# Designing a minibinder for YvqF

The target is the cell wall-active antibiotic response 4TMS protein YvqF, from Actinomycetes.

Target sequence: MGFFSMSTTGSTSRHLALLGGLRRSGTWEVPPRLQVFAAVGGADLDLTQATLPPVTEITKISLVGGLRVRVPAHVRVEVEGFSLVGPRPSSPVGPAAGPDVPVVRLRAYGAFGGVAVVTS

Starting binder: MSEYRRRAYELALIGTKIFYDAALAFLRAEYAEDGDPEDKRFIDDMEIKRRKDIEYIESLLAQN

This is the structural model for those sequences.
Amino acid sequence: MGFFSMSTTGSTSRHLALLGGLRRSGTWEVPPRLQVFAAVGGADLDLTQATLPPVTEITKISLVGGLRVRVPAHVRVEVEGFSLVGPRPSSPVGPAAGPDVPVVRLRAYGAFGGVAVVTS
Amino acid sequence: MSEYRRRAYELALIGTKIFYDAALAFLRAEYAEDGDPEDKRFIDDMEIKRRKDIEYIESLLAQN
């Protein structure tokens, strides 16, 4: 049985657990690097009201669990990674790259659970 | 303990090892590229956590 834990060192925030994922919503400050390591569990991140740096890298490594990210329409999302089973959105999602366009880079690896990007 | 519960712990042990080995492989590859001491420290902490979690599951199997 794993415990939910979160670590922020410098500009990187990390979550490590055997069981349980990471969920964030509302007004929060997104770190430039967010890494989620969960054997069973994924990440469900609502960035629509969040404070985003110019570039955000979100990594998820799990056996079971996906990465779901809700983003504002003005944010560009780039997706890479691999899962045996689960949704795989076309990449990139959102507007073309530009100096005023925040970029969220998603890197998701696992067996069950893919990546879902929801625009609102 | 029931045979069902024993098999669940055996599977949890296998899954735990696979998970940590995959996570550590990813982190070691990143560290090899960037040399960031914070990445190294997190790897070391994860190795400790891996050992503790494996030992815990093994202790549950040994209670039978």

All structures and outcomes here are computed predictions, and none has been measured.

## F to Y at position 19, L to M at 27, D to F at 53, Y to L at 56

The binder's F19 rests against target L16, L18, F37, A38, A39 and L63. Its L27 meets target F37, D53 meets L18, and Y56 grazes M1. The mutant falls far behind in the prediction, with no reliable placement. A hydroxyl may suit the nonpolar surroundings of position 19 poorly.

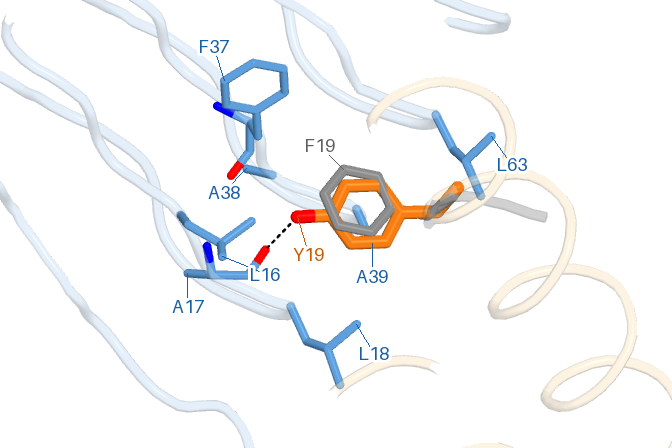
F to Y at 19 near target L16, L18 and F37, with the old side chain gray, the new one orange and target residues blue. Throughout, dashed lines are the polar contacts of just the one model drawn; a bond that most other predictions lack is treated as absent in the text.

## A to L at position 23, F to E at 26, F to M at 42, M to R at 46

All these binder residues touch target F37; F26 also reaches T59, I61 and R107, F42 reaches R14, and M46 reaches L16. The edits are predicted to destabilize the complex severely, leaving its geometry uncertain. Burying charges around F37 could be costly.

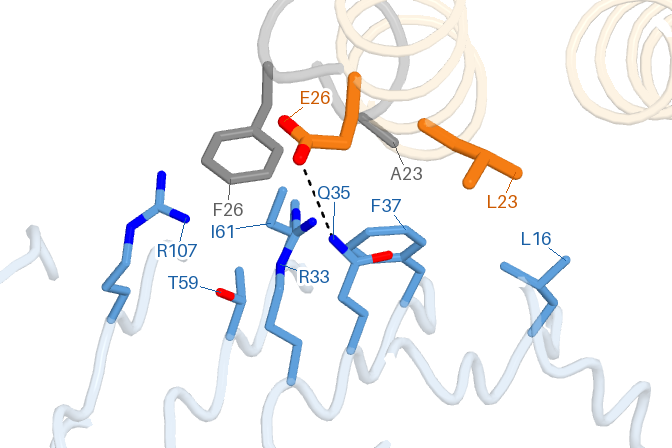
F to E at 26 and A to L at 23 near target F37 and I61.

## A to S at position 23

The binder's A23 lies against target F37. Predicted binding is improved, and this mutant becomes the parent sequence. S23 keeps the same contact. Serine is presumably small enough to fit beside the ring, but the contacts do not explain the gain.

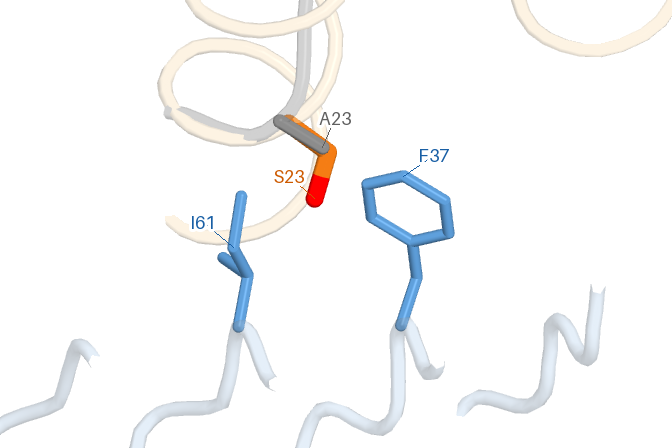
A to S at 23 beside target F37 and I61.

## F to L at position 19, E to K at 38, D to L at 39, K to P at 49

Binder F19 occupies its nonpolar patch, E38 brushes target T9 and R14, D39 forms a salt bridge with R14, and K49 touches F3. Predicted binding is greatly reduced.

The binder docks differently: L19 meets target A111, L39 meets F37, P49 meets L18, and K38 touches S7 and hydrogen-bonds to the M6 backbone. Losing the ring and salt bridge may dislodge it, and proline may distort the second helix.

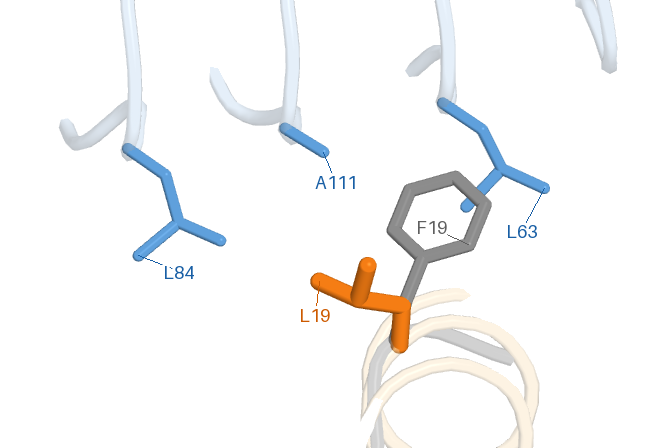
F to L at 19 near target L63, L84 and A111, with the old binder overlaid on the new pose.

## D to R at position 53

D53, on the binder's second helix, leans on target L18. The mutant comes out far behind in the prediction. R53 still touches L18, while binder M46 loses target F37 and binder F26 gains Q35. The longer side chain may shift how the helices sit.

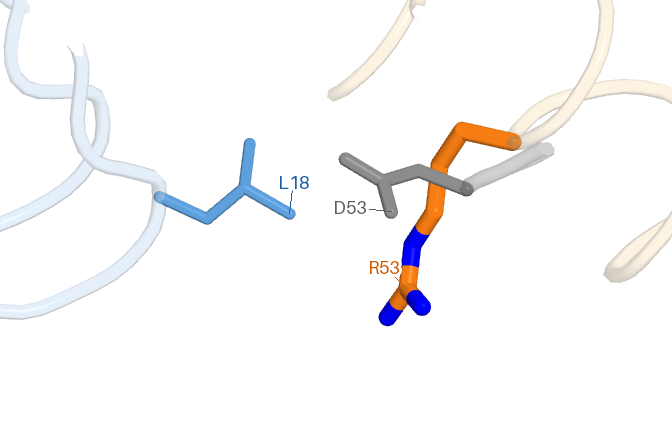
D to R at 53 beside target L18.

## F to Y at position 19, F to W at 26, D to E at 39, F to Y at 42

The binder's three phenylalanines here surround target F37, and D39 pairs with target R14. Predicted binding drops sharply, and no dependable arrangement emerges. Each edit is conservative but adds bulk, which a close fit may not accommodate.

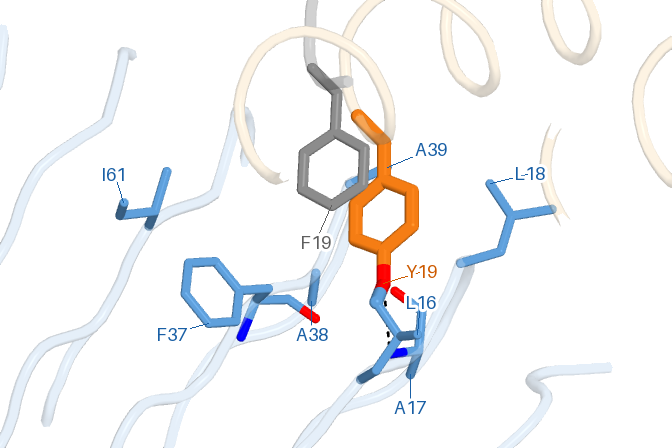
F to Y at 19 near target L16, L18 and F37.

## F to L at position 19, L to I at 27, D to E at 36, K to I at 49

Binder F19 and L27 contact target F37, K49 contacts F3, and D36 sits in a loop without a lasting partner. The mutant is predicted to destabilize the complex greatly, and its docking is unresolved. Leucine may cover too little of the patch beneath F19.

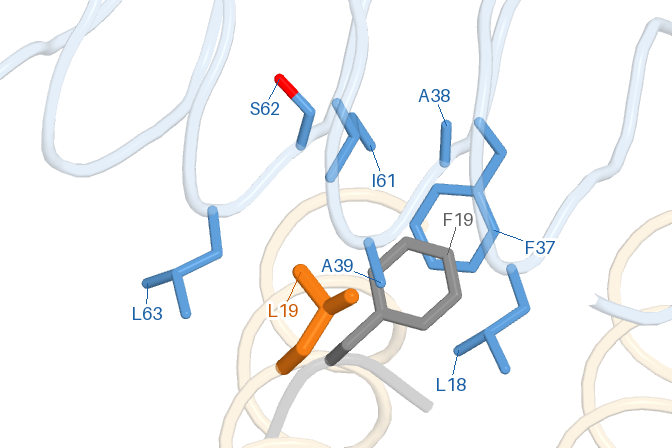
F to L at 19 near target L18, F37 and L63.

## F to R at position 26, L to T at 27, D to Q at 39, D to E at 53

Binder F26 and L27 cover target F37, D39 pairs with R14, and D53 touches L18. The prediction puts this mutant far behind and cannot place it reliably. Arginine at 26 might repel target R107, while glutamine cannot form a salt bridge.

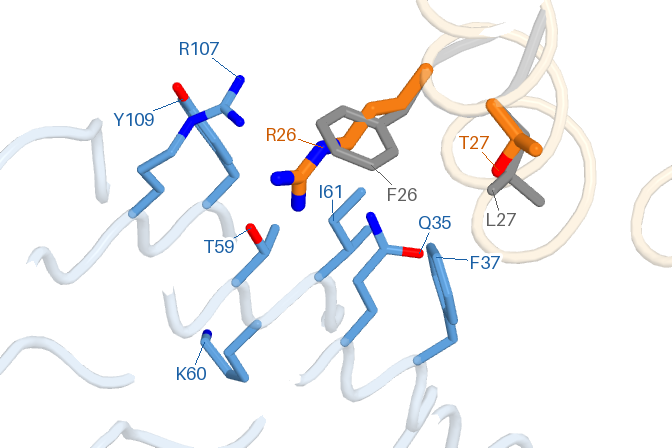
F to R at 26 and L to T at 27 near target F37 and R107, overlaid on the parent's pose.

## D to E at position 53

The binder's D53 again starts against target L18. Predicted binding is reduced, though less than with arginine. E53 retains both charge and contact, so the cause is unclear, but both results fit a preference for a short side chain.

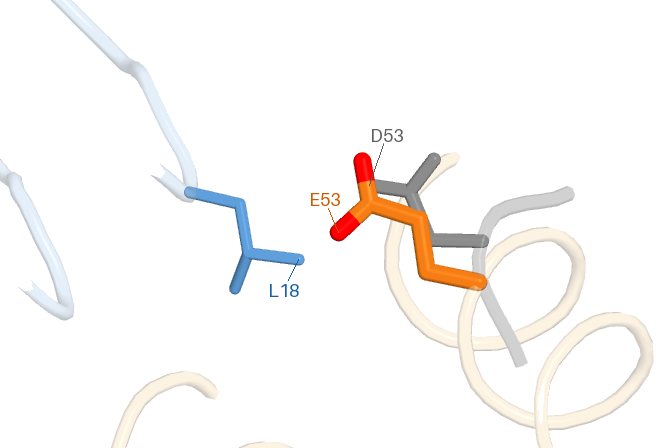
D to E at 53 beside target L18.

## F to V at position 19, Y to L at 20, E to K at 38, D to T at 53

Binder F19, Y20 and D53 gather around target L18, while E38 skims T9 and R14. Predicted binding is much reduced, with no trustworthy geometry. Removing two rings probably leaves L18 poorly covered.

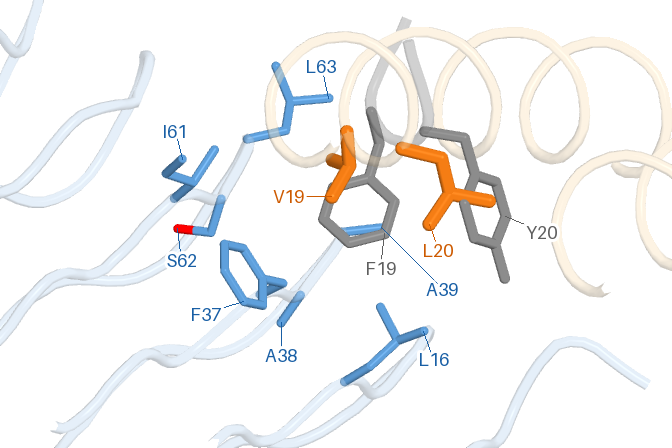
F to V at 19 and Y to L at 20 near target L16, F37 and L63.

## Y to L at position 20, L to R at 27, E to F at 38, D to S at 39

Binder Y20 touches target L18, L27 touches F37, and both acidic residues lie by R14. These edits are predicted to destabilize the complex heavily, and the binder finds no clear position. Removing acids and adding arginine may be unfavorable near target R14 and R33.

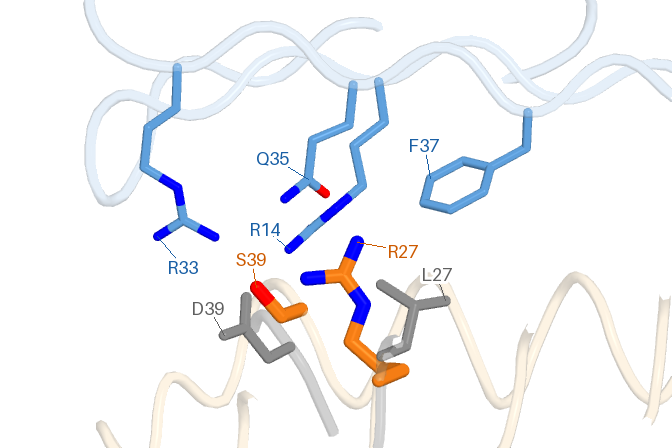
L to R at 27 and D to S at 39 near target R14 and F37, overlaid on the parent's pose.

## G to V at position 15, F to A at 19, F to Y at 26, F to Q at 42

Binder G15 grazes target L63, and the phenylalanines all contact target F37. The mutant trails far behind in the prediction, its placement uncertain. Alanine and glutamine likely give up much of the nonpolar packing.

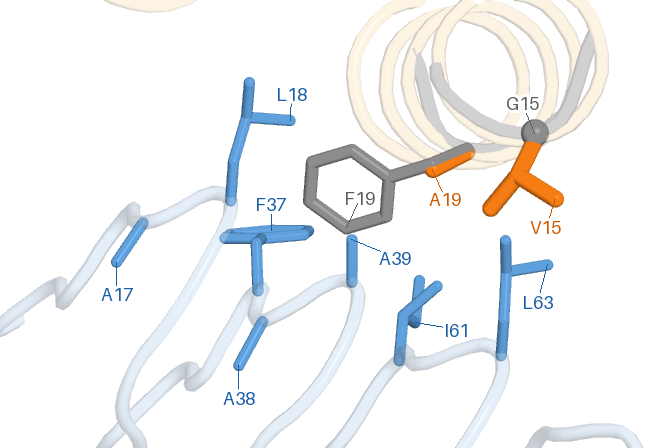
F to A at 19 and G to V at 15 near target L18 and L63, overlaid on the parent's pose.

## F to S at position 26

F26, on the binder's first helix, spans target F37, T59, I61 and R107. Predicted binding is greatly reduced, and no convincing complex forms. This lone edit suggests that the ring is an anchor: serine is too small and polar to cover that stretch of sheet.

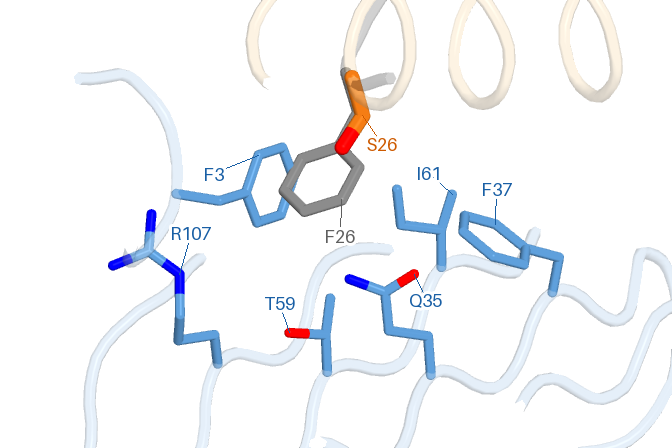
F to S at 26 near target F37, T59, I61 and R107.

## F to T at position 19, D to G at 34, D to P at 39, D to E at 53

Binder F19 and D53 meet target L18, D34 brushes R33 from the loop, and D39 pairs with R14. The prediction places the mutant far behind, without a settled orientation. The ring and salt bridge both disappear, and E53 is already unfavorable alone.

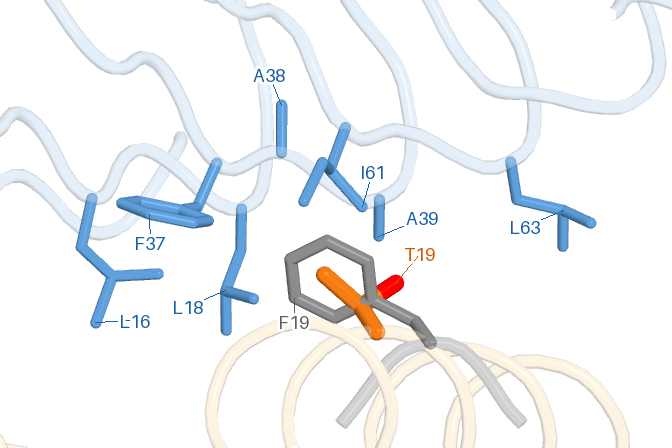
F to T at 19 near target L16, L18 and F37.

## Y to L at position 20, F to I at 26, E to D at 38, F to H at 42

Binder Y20 rests on target L18, F26 and F42 flank F37, and E38 lightly touches T9 and R14. Predicted binding falls steeply, and the arrangement is unreliable. Isoleucine and histidine may lack the broad nonpolar faces of the rings they replace.

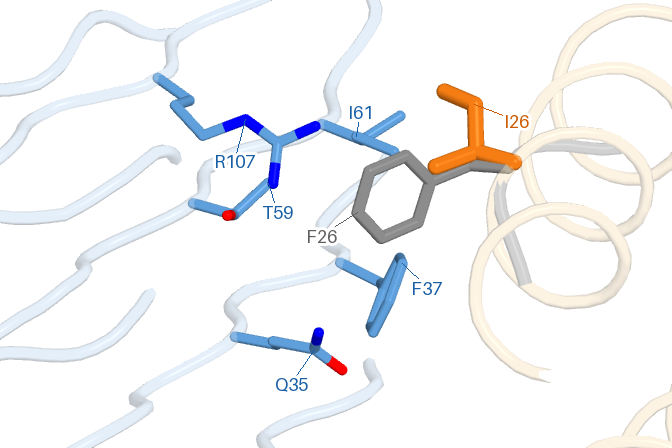
F to I at 26 near target F37 and I61, overlaid on the parent's pose.

## F to A at position 19, F to Y at 26, F to Q at 42, K to D at 49

The binder's phenylalanines enclose target F37, and K49 touches target F3. The mutant is predicted to destabilize the complex markedly, with no credible docking. It shares its phenylalanine edits with an earlier mutant that fared similarly, pointing to those edits as a group.

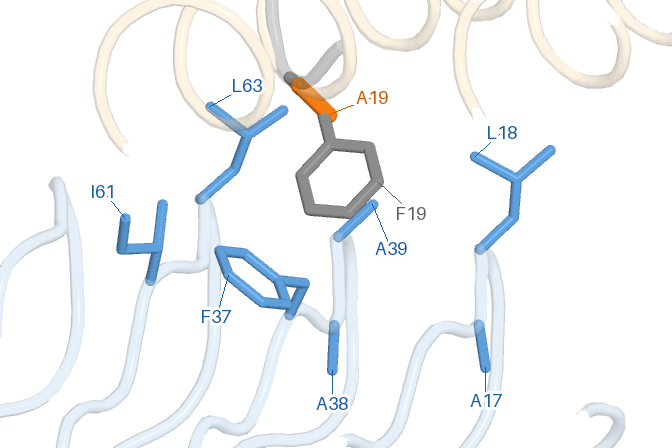
F to A at 19 near target L18, F37 and L63, overlaid on the parent's pose.

## L to M at position 27, K to L at 40, K to R at 49, Y to F at 56

Binder L27 touches target F37 and K49 touches F3, while K40 and Y56 have no consistent partner. The mutant comes out ahead in the prediction and becomes the parent sequence, carrying all four edits forward.

M27 stays on target F37, R49 meets L16, F56 grazes M1, and L40 makes no lasting contact. Binder F42 also gains target L16. Binder Y31 now hydrogen-bonds to target Q35, while E30 loses its bonds to Q35 and R33. Fuller coverage of L16 may help, but no single edit can be credited.

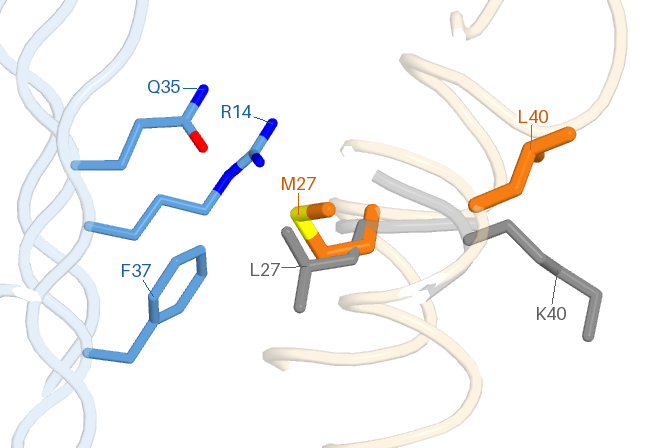
L to M at 27 and K to L at 40, with target R14, Q35 and F37.

## A to I at position 12, F to I at 42, R to W at 49, D to W at 53

Binder F42 contacts target R14, L16 and F37, R49 contacts L16, and D53 contacts L18; A12 has no regular partner. Predicted binding is much reduced, and the placement is doubtful. Two tryptophans may crowd the interface while isoleucine underfills position 42.

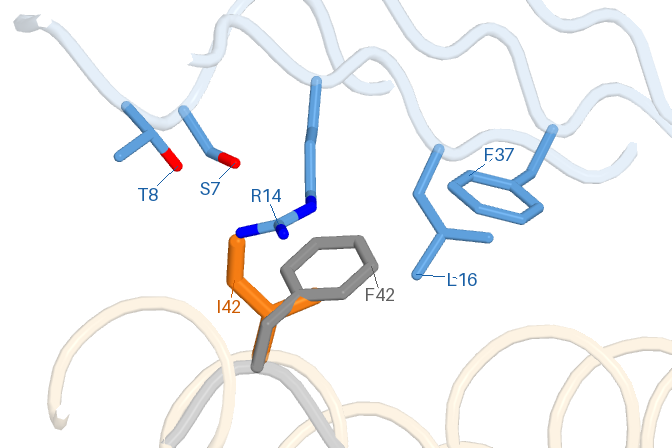
F to I at 42 near target R14, L16 and F37, overlaid on the parent's pose.

## D to L at position 39

The binder's D39 forms a salt bridge with target R14. The edit is predicted to destabilize the complex greatly. L39 merely rests against R14. Binder E30 gains salt bridges to target R14 and R33 and a hydrogen bond to Q35, but binder T16, F19 and Y20 all lose target L18. The original charge pair probably keeps the helices aligned.

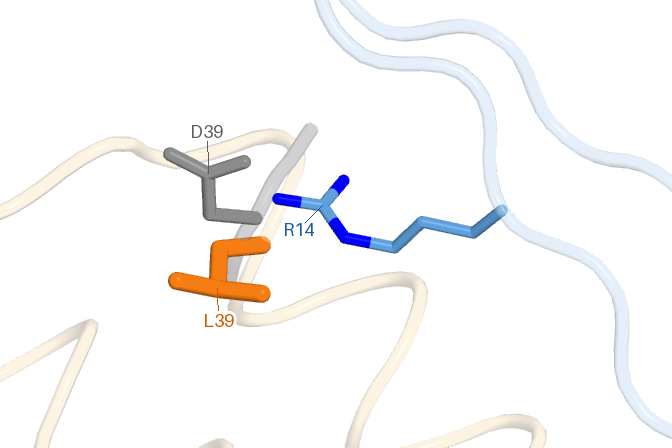
D to L at 39 beside target R14.

## What the target wants from a binder

The best design combines S23, M27, L40, R49 and F56. It comes out far ahead of the start in the prediction, with a confidently modelled interface.

Final binder: MSEYRRRAYELALIGTKIFYDASLAFMRAEYAEDGDPEDLRFIDDMEIRRRKDIEFIESLLAQN

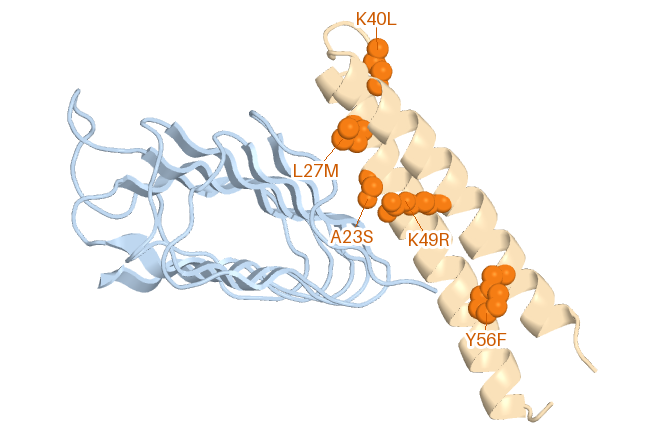
The final complex, with the target pale blue, the binder pale orange and side chains that differ from the start as orange spheres.

The predictions favor two helices covering target F37, L16 and L18. Phenylalanines at binder positions 19, 26 and 42 carry this packing, supported by Y20 and flexible methionines at 27 and 46, with a small serine at 23. Only F26 is tested alone among these rings, so the evidence for F19 and F42 rests on contacts and combined edits.

Around that center, they favor aspartate at 39 for target R14 and a short aspartate at 53 beside target L18. Binder E30 pairs with target R107, Y31 hydrogen-bonds to Q35, and R49 lies on L16. The changes to avoid, on these predictions, are replacing the central rings, putting charges against target F37, lengthening the side chain at 53 and removing the acid at 39.